The starting design is a 66-residue helical minibinder, modelled against a histidine phosphatase family protein from Caldilineaceae.

Target sequence: MQLYLIRHAHTQAHTDVDAAAWTLSERGRQQALALAQAAFWPHVDRIVLSREAKTRLTIEPVLAKFKLPIVTDGRFDELHRGGWIADYSAHVAQAFAAPQTPAGAWESAADARQRFVSGIDALIDTYPHETIALVGHGLTLSLYRAHLLGQPTVKLADWQNLPFAAVALVEPQTHQLLSDFRAVG

Starting binder sequence: KKFISLDDLSDEEKKELKSFIEMVYIYDAPISEVLSSKKVKLFFEFLEKNYSEEEIEELYKKLLNN

The two are predicted to dock like this:
């Protein structure tokens, strides 16, 4: 199995709507259009999404061009977060530095990584010979990247510098990051 | 349009504004739970009224350099 990992496109904040239900911003719509021009799509057999609407919205222009089966799996949802944080980057640094310990109300980094890895293992078992494009989220994709690189914790800067609509190529059964995350467009 | 002067903010106010921009505009944090705070809702309403997306990014860059 070859796996393209994609961070969802940029979203527009909306009052009174959970971030999981946000739509794409104008920048995000342009990113999704640019993503649909990528040369790898003709080689993709299946799209995998999280349950969050932004992951589907990111590949809507792709679906206008290609008839691809879609699988949705909550194991690829973003790291479960709490409410207001007075210093968000410091809180994320804490969560990455102590992965076995929930940072306040957050899911622990280790739990988020483990469910993501479990989802990838299920894809290997079900689709061992397919090329898959998976649309996921910044925190979980950073955790998986660090896992593939044998890093015990995520470097904060690696998460901070992960672009929206960035694409990586992975061979998960050999634990290889074949091409690191790179922005489209 | 009204813009924020960073010179008028305390170090704590700058940190909170930076965190708000990170959560809402940069990293996609859950806003409905965040907006349970009256202060945070006022930040959002002010920035949405007075700032473009590009101006928020420039404000964020200034906050990183302070």
């Amino acid at each position: 199995m070859q796996l393209y990992l994609i961070r969802h496109a940029h979203t527009q904040a909306h009052t009174d709507v959970d971030a999981a239900a946000w739509t794409l911003s104008e920048r995000g719509r342009q990113q999704a259009l640019a993503l649909a021009q990528a040369a790898f799509w003709p080689h993709v057999d299946r799209i995998v999404l999280s349950r969050e609407a932004k992951t589907r919205l990111t590949i809507e222009p792709v679906l206008a061009k290609f008839k691809l089966p879609i699988v949705t799996d909550g194991r690829f949802d973003e790291l479960h977060r709490g409410g207001w944080i007075a210093d968000y980057s410091a809180h994320v640094a804490q969560a990455f530095a102590a992965p076995q310990t929930p940072a306040g109300a957050w899911e622990s980094a280790a739990d988020a990584r483990q469910r993501f890895v479990s989802g990838i293992d299920a894809l290997i078992d079900t689709y061992p010979h397919e090329t898959i494009a998976l649309v996921g989220h910044g925190l979980t994709l950073s955790l998986y990247r660090a896992h593939l690189l044998g890093q015990p914790t995520v470097k904060l800067a690696d998460w901070q510098n992960l672009p929206f609509a960035a694409v990586a190529l992975v061979e998960p059964q050999t634990h290889q990051l074949l091409s690191d995350f790179r922005a489209v467009g | 349009k009204k813009f924020i002067s960073l010179d008028d903010l305390s170090d704590e106010e700058k940190k909170e504004l930076k965190s708000f921009i990170e959560m809402v505009y940069i990293y996609d944090a859950p806003i409905s739970e965040v907006l349970s705070s009256k202060k945070v809702k006022l930040f959002f309403e002010f920035l949405e009224k007075n700032y473009s997306e590009e101006e928020i990014e420039e404000l964020y860059k200034k906050l990183l350099n302070n």

The binder's first helix lies along the target's W84 to S89 stretch. The loop that follows reaches the target's T11, W22, K54 and R81, and later helices meet A13, T15 and R27. All structures here are computed, and every outcome rests on a prediction rather than a measured affinity. Each step tries a mutation in the reference, the best binder so far.

## Step 1: position 30

Problem: What does P to L at position 30 do to the predicted interaction?

Solution: It loosens it greatly. The binder's loop residue P30 rests against the target's R81, and with leucine there is no reliable placement of the binder. Proline restricts the backbone, so it may hold this loop in shape.

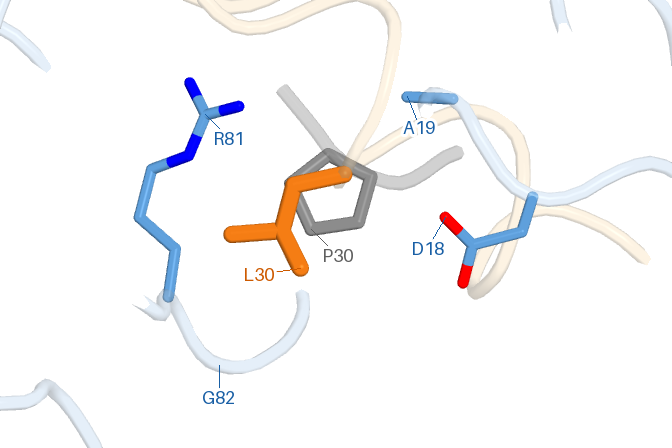
P to L at position 30, overlaid on the reference pose, with the old side chain gray, the new one orange and target D18, A19, R81 and G82 blue. Each close-up shows one of several predicted models, with close polar atoms joined by dashes; some don't hold up in repeat predictions, and the text doesn't count them.

## Step 2: position 28

Problem: Is D to Y at position 28 harmful or helpful?

Solution: Very harmful, by prediction. The binder's loop residue D28 hydrogen-bonds to the target's T11, touches W22 and forms a salt bridge with K54. The tyrosine variant finds no dependable pose, plausibly because a bulky neutral ring cannot replace a compact charge.

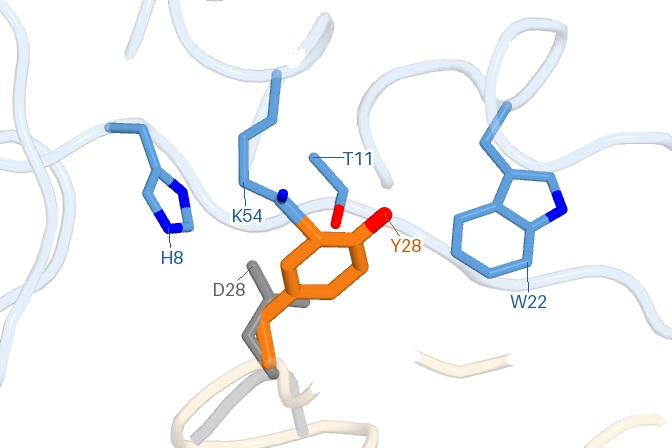
D to Y at position 28, with target H8, T11, W22 and K54.

## Step 3: position 32

Problem: Can S to G at position 32 out-bind the reference?

Solution: No, the prediction is a tie. The binder's S32, in the second helix, only grazes the target's V17 and D18, and glycine still grazes D18. A hydrogen bond from binder E53 to target H10 disappears at no evident cost. The reference stays.

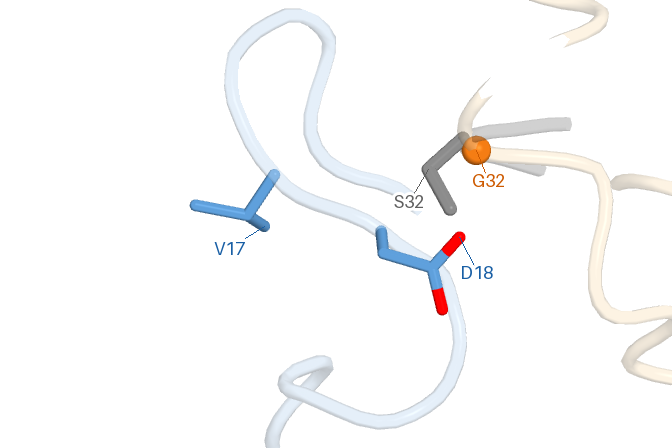
S to G at position 32, with target V17 and D18.

## Step 4: position 26

Problem: How does I to N at position 26 affect affinity?

Solution: Predicted affinity falls sharply. The binder's I26, in the first helix, hardly reaches the target's R7 and F164, yet asparagine leaves the pose uncertain. Such faint contacts do not explain the loss; the hydrophobic side chain may support the binder's own fold.

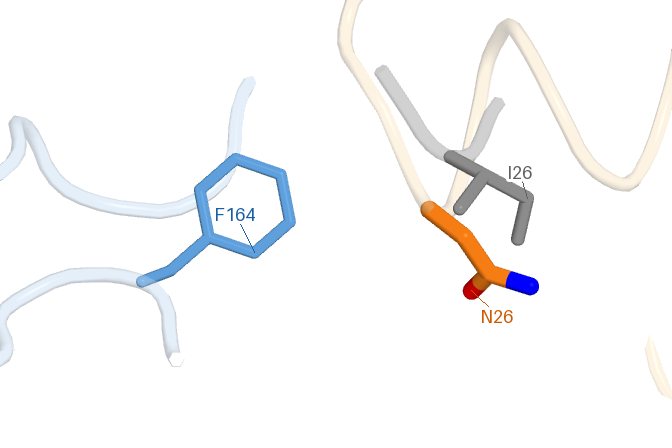
I to N at position 26, with target F164.

## Step 5: position 25

Problem: Does Y to I at position 25 improve binding, or is it a liability?

Solution: It is a predicted liability. Either residue in this first-helix position bonds to the target's H10 through its backbone, so the cost seems indirect. The binder's E53 and E57 lose their links to the target's H10 and R27. Like charges separate at binder E33 and target D18, but approach at binder E22 and target D87.

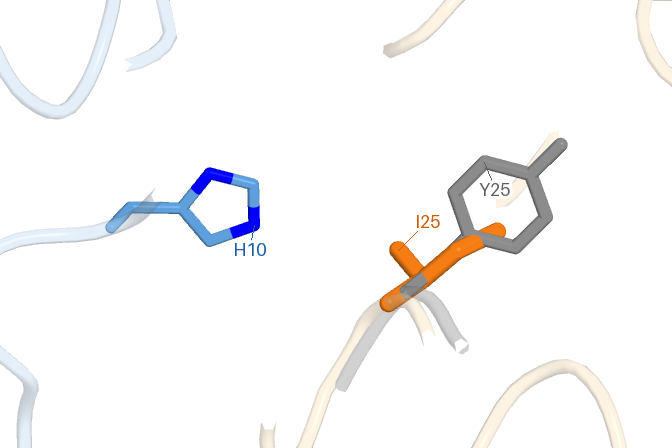
Y to I at position 25, with target H10.

## Step 6: position 34

Problem: What does V to Q at position 34 do to the interaction?

Solution: The modelled interaction becomes much looser. The binder's V34, in the second helix, sits against the target's G83 and W84, while the glutamine variant cannot be placed with confidence. A longer, polar side chain probably suits this close nonpolar contact poorly.

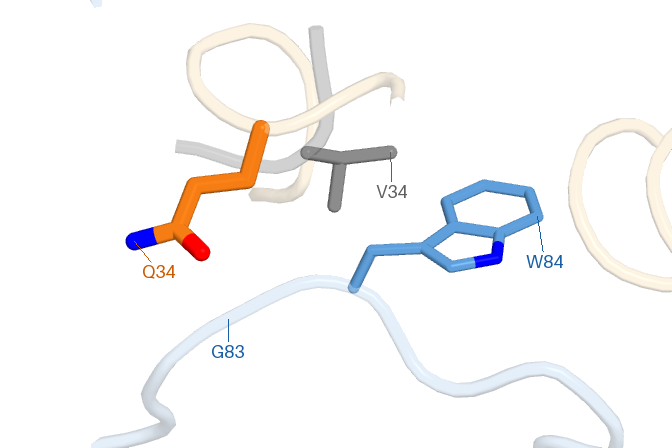
V to Q at position 34, with target G83 and W84.

## Step 7: position 37

Problem: Is S to D at position 37 harmful or helpful?

Solution: Helpful, according to the prediction. The binder's loop residue S37 has no lasting target contact, and aspartate merely brushes the target's W84, so the benefit may come from resettling elsewhere. Binder S19, D28 and I31 gain contact with target W84, F164 and A13, respectively, and binder E33 leaves the like-charged target D18. Hydrogen bonds from binder Y27 and E53 to target R81 and H10 are lost. This variant becomes the reference.

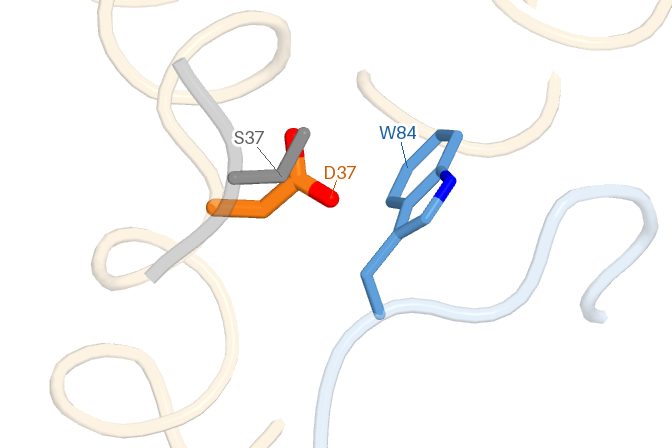
S to D at position 37, with target W84.

## Step 8: position 28

Problem: Can D to T at position 28 out-bind the reference?

Solution: No, it is predicted to fall short. Threonine keeps the hydrogen bond to the target's T11 and the contact with F164, and its backbone bonds to K54 instead of R81. The salt bridge with K54 is gone, however, as are the recently gained contacts of binder S19 and I31. As with tyrosine, losing the negative charge probably matters.

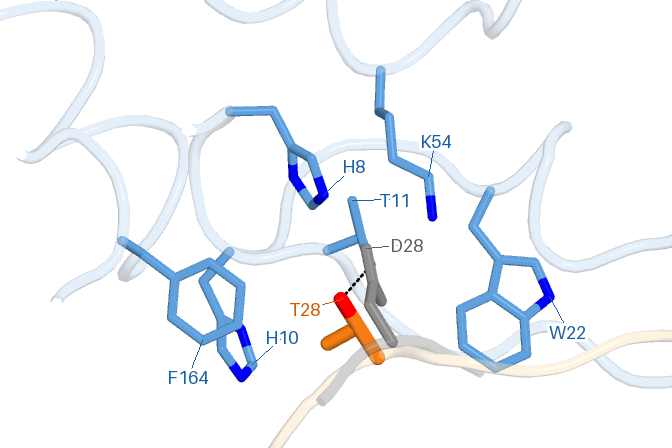
D to T at position 28, with target H8, H10, T11, W22, K54 and F164.

## Step 9: position 18

Problem: How does K to R at position 18 affect affinity?

Solution: There is no discernible effect on computed affinity. The binder's K18, in the first helix, skims the target's S89, whereas arginine forms a salt bridge with the target's D87. Water may compete for this pairing and leave little net gain. The reference keeps lysine.

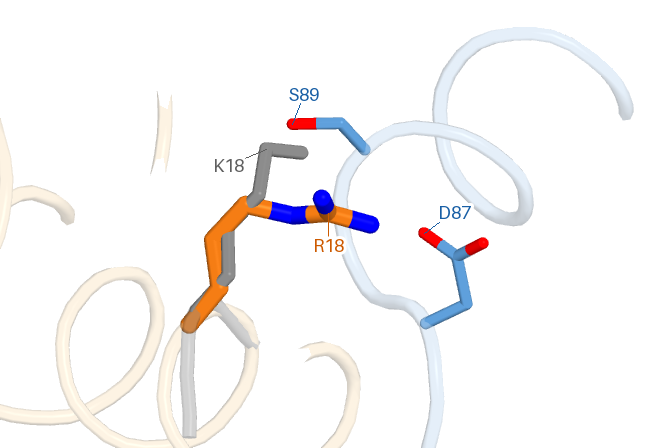
K to R at position 18, with target D87 and S89.

## Step 10: position 33

Problem: Does E to H at position 33 improve binding, or is it a liability?

Solution: In the model, it is a liability. The binder's E33, in the second helix, lightly touches the target from R81 to W84, but histidine brushes only G83. Binder S19 and I31 also lose contact with target W84 and A13. An acid may be better suited to the neighborhood of the target's positive R81.

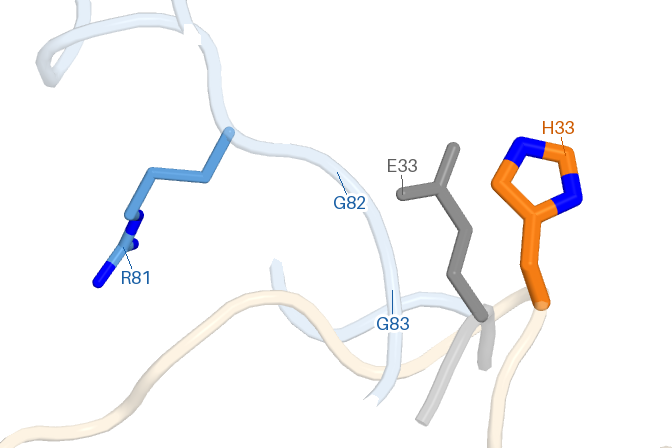
E to H at position 33, with target R81, G82 and G83.

## Step 11: position 28

Problem: With D37 now in the binder, what does D to Y at position 28 do to the interaction?

Solution: It greatly loosens the predicted interaction. Here the aspartate lies against the target's H8 and F164 while bonding to T11, K54 and R81. Tyrosine again yields no trustworthy pose. It fares worse than threonine does, suggesting that bulk adds to the cost of the missing charge.

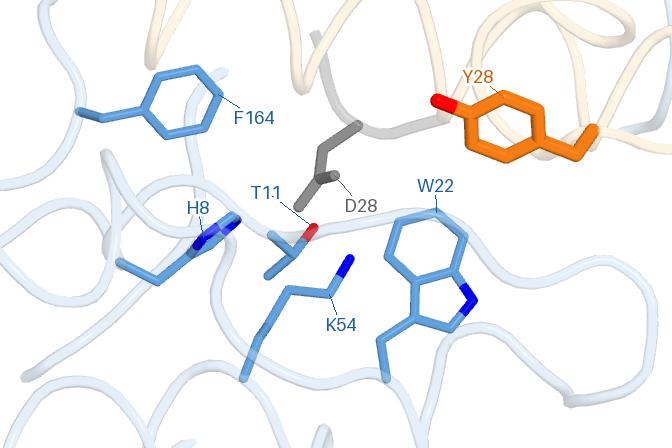
D to Y at position 28, overlaid on the reference pose, with target H8, T11, W22, K54 and F164.

## Step 12: position 16

Problem: Is E to N at position 16 harmful or helpful?

Solution: Harmful, the prediction suggests. The binder's E16, in the first helix, lies against the target's W84. Asparagine only skims W84 and A86, and binder S19 loses its W84 contact too. Glutamate's longer chain probably covers the ring better.

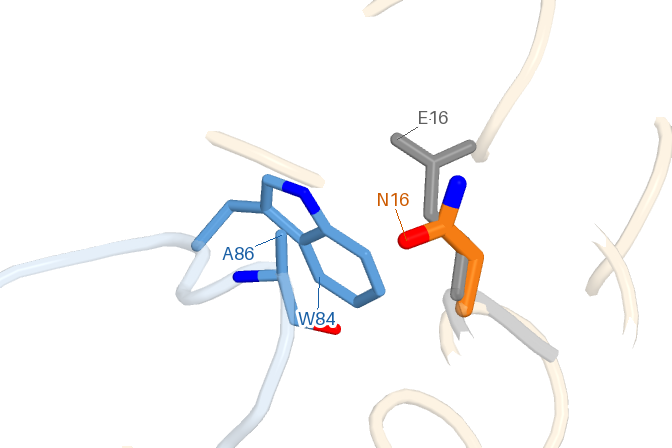
E to N at position 16, with target W84 and A86.

## Step 13: position 31

Problem: Can I to S at position 31 out-bind the reference?

Solution: Yes, it is predicted to. The binder's loop residue I31 presses against the target's A13 and W22, while serine just grazes W22 and G82. Binder P30 loses contact with target R81, but binder D28 gains contact with target H10, a hydrogen bond to the backbone of T11, and another from its own backbone to K54. The smaller residue may let the loop seat D28 better. This variant, still carrying D37, becomes the reference.

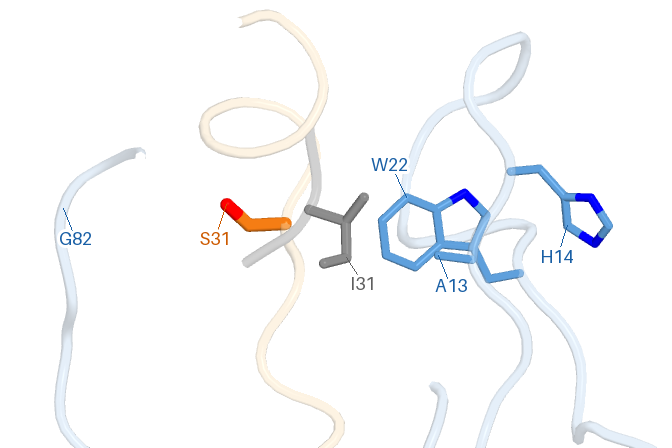
I to S at position 31, with target A13, H14, W22 and G82.

## Step 14: position 20

Problem: How does F to W at position 20 affect affinity?

Solution: Predicted affinity drops steeply. Both rings, projecting from the binder's first helix, meet the target's W84, so the contacts do not account for the result. The larger ring may simply fit less well.

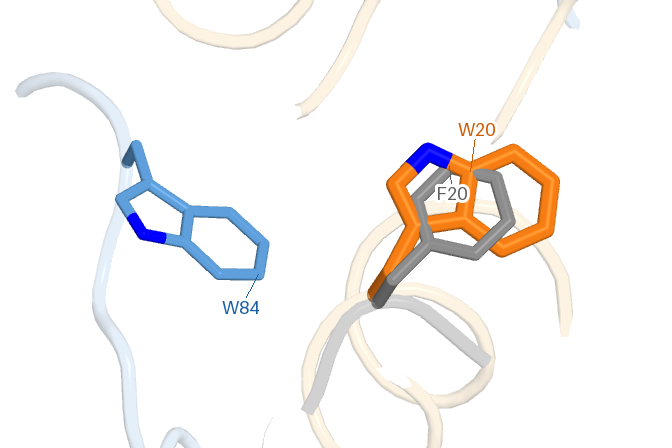
F to W at position 20, with target W84.

## Step 15: position 44

Problem: Does F to R at position 44 improve binding, or is it a liability?

Solution: It is expected to be a liability. The binder's F44, in the third helix, covers the target's A13, H14 and T15. Arginine retains only T15, adding a hydrogen bond to its backbone. The pose shifts: binder E16 and Y25 gain contacts, but hydrogen bonds from binder S19 and Y25 to target D87 and H10 break. A broad ring seems the better cover for this loop.

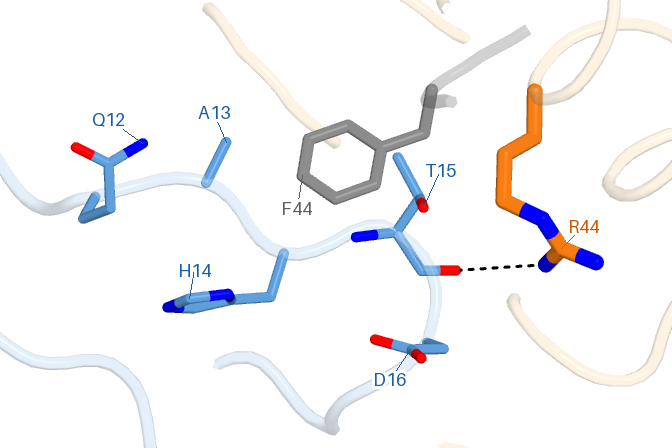
F to R at position 44, with target Q12, A13, H14, T15 and D16.

## Step 16: position 29

Problem: What does A to L at position 29 do to the interaction?

Solution: It loosens the computed interaction considerably. The binder's loop residue A29 tucks against the target's Y88, whereas leucine meets E78 and R81. Binder S31 and L35 gain contacts, but binder D28 loses its contact with target H10 and its bond to the T11 backbone. The added bulk probably pushes the loop out of place.

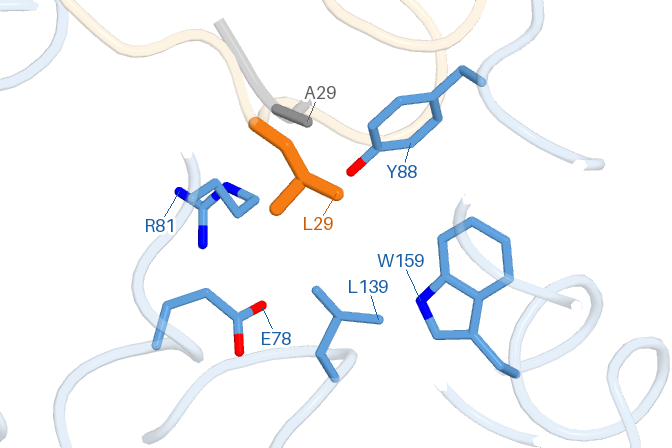
A to L at position 29, with target E78, R81, Y88, L139 and W159.

## What the target wants

The best design carries S to D at position 37 and I to S at position 31. It is predicted to bind far better than the start, with a confidently modelled interface.

Final binder sequence: KKFISLDDLSDEEKKELKSFIEMVYIYDAPSSEVLSDKKVKLFFEFLEKNYSEEEIEELYKKLLNN

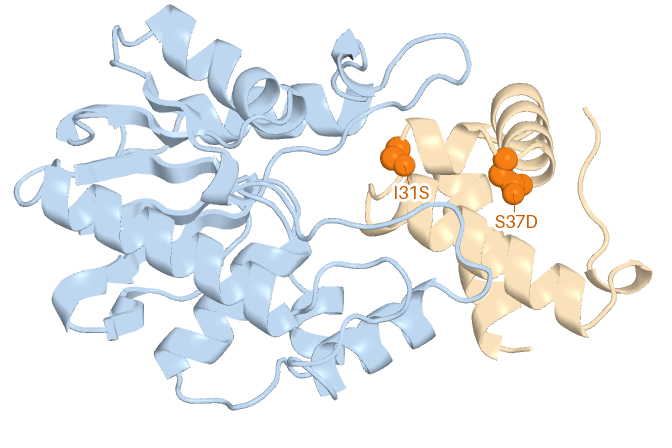
The final complex, with the target pale blue, the binder pale orange and the mutated side chains as orange spheres.

The predictions favor a compact acid at binder position 28, pairing with the target's K54 and hydrogen-bonding to T11. Around it they favor hydrophobic I26, small A29, rigid P30 and a small serine at 31.

They also favor close cover of the target's W84 region by the binder's E16, F20 and V34, with the acids E33 and D37 nearby. Aromatic residues are preferred at binder positions 25 and 44, beside the target's H10 to T15 loop. The binder's S19, E22, M23 and Y27 all meet the target's Y88, though no step tests them.

The changes to avoid, by these predictions, are extra bulk at binder positions 20, 28 and 29, loss of the charge at 28 or the proline at 30, and polar replacements at 26, 34 and 44. Positions 18 and 32 tolerate the mutations tried, without predicted gain.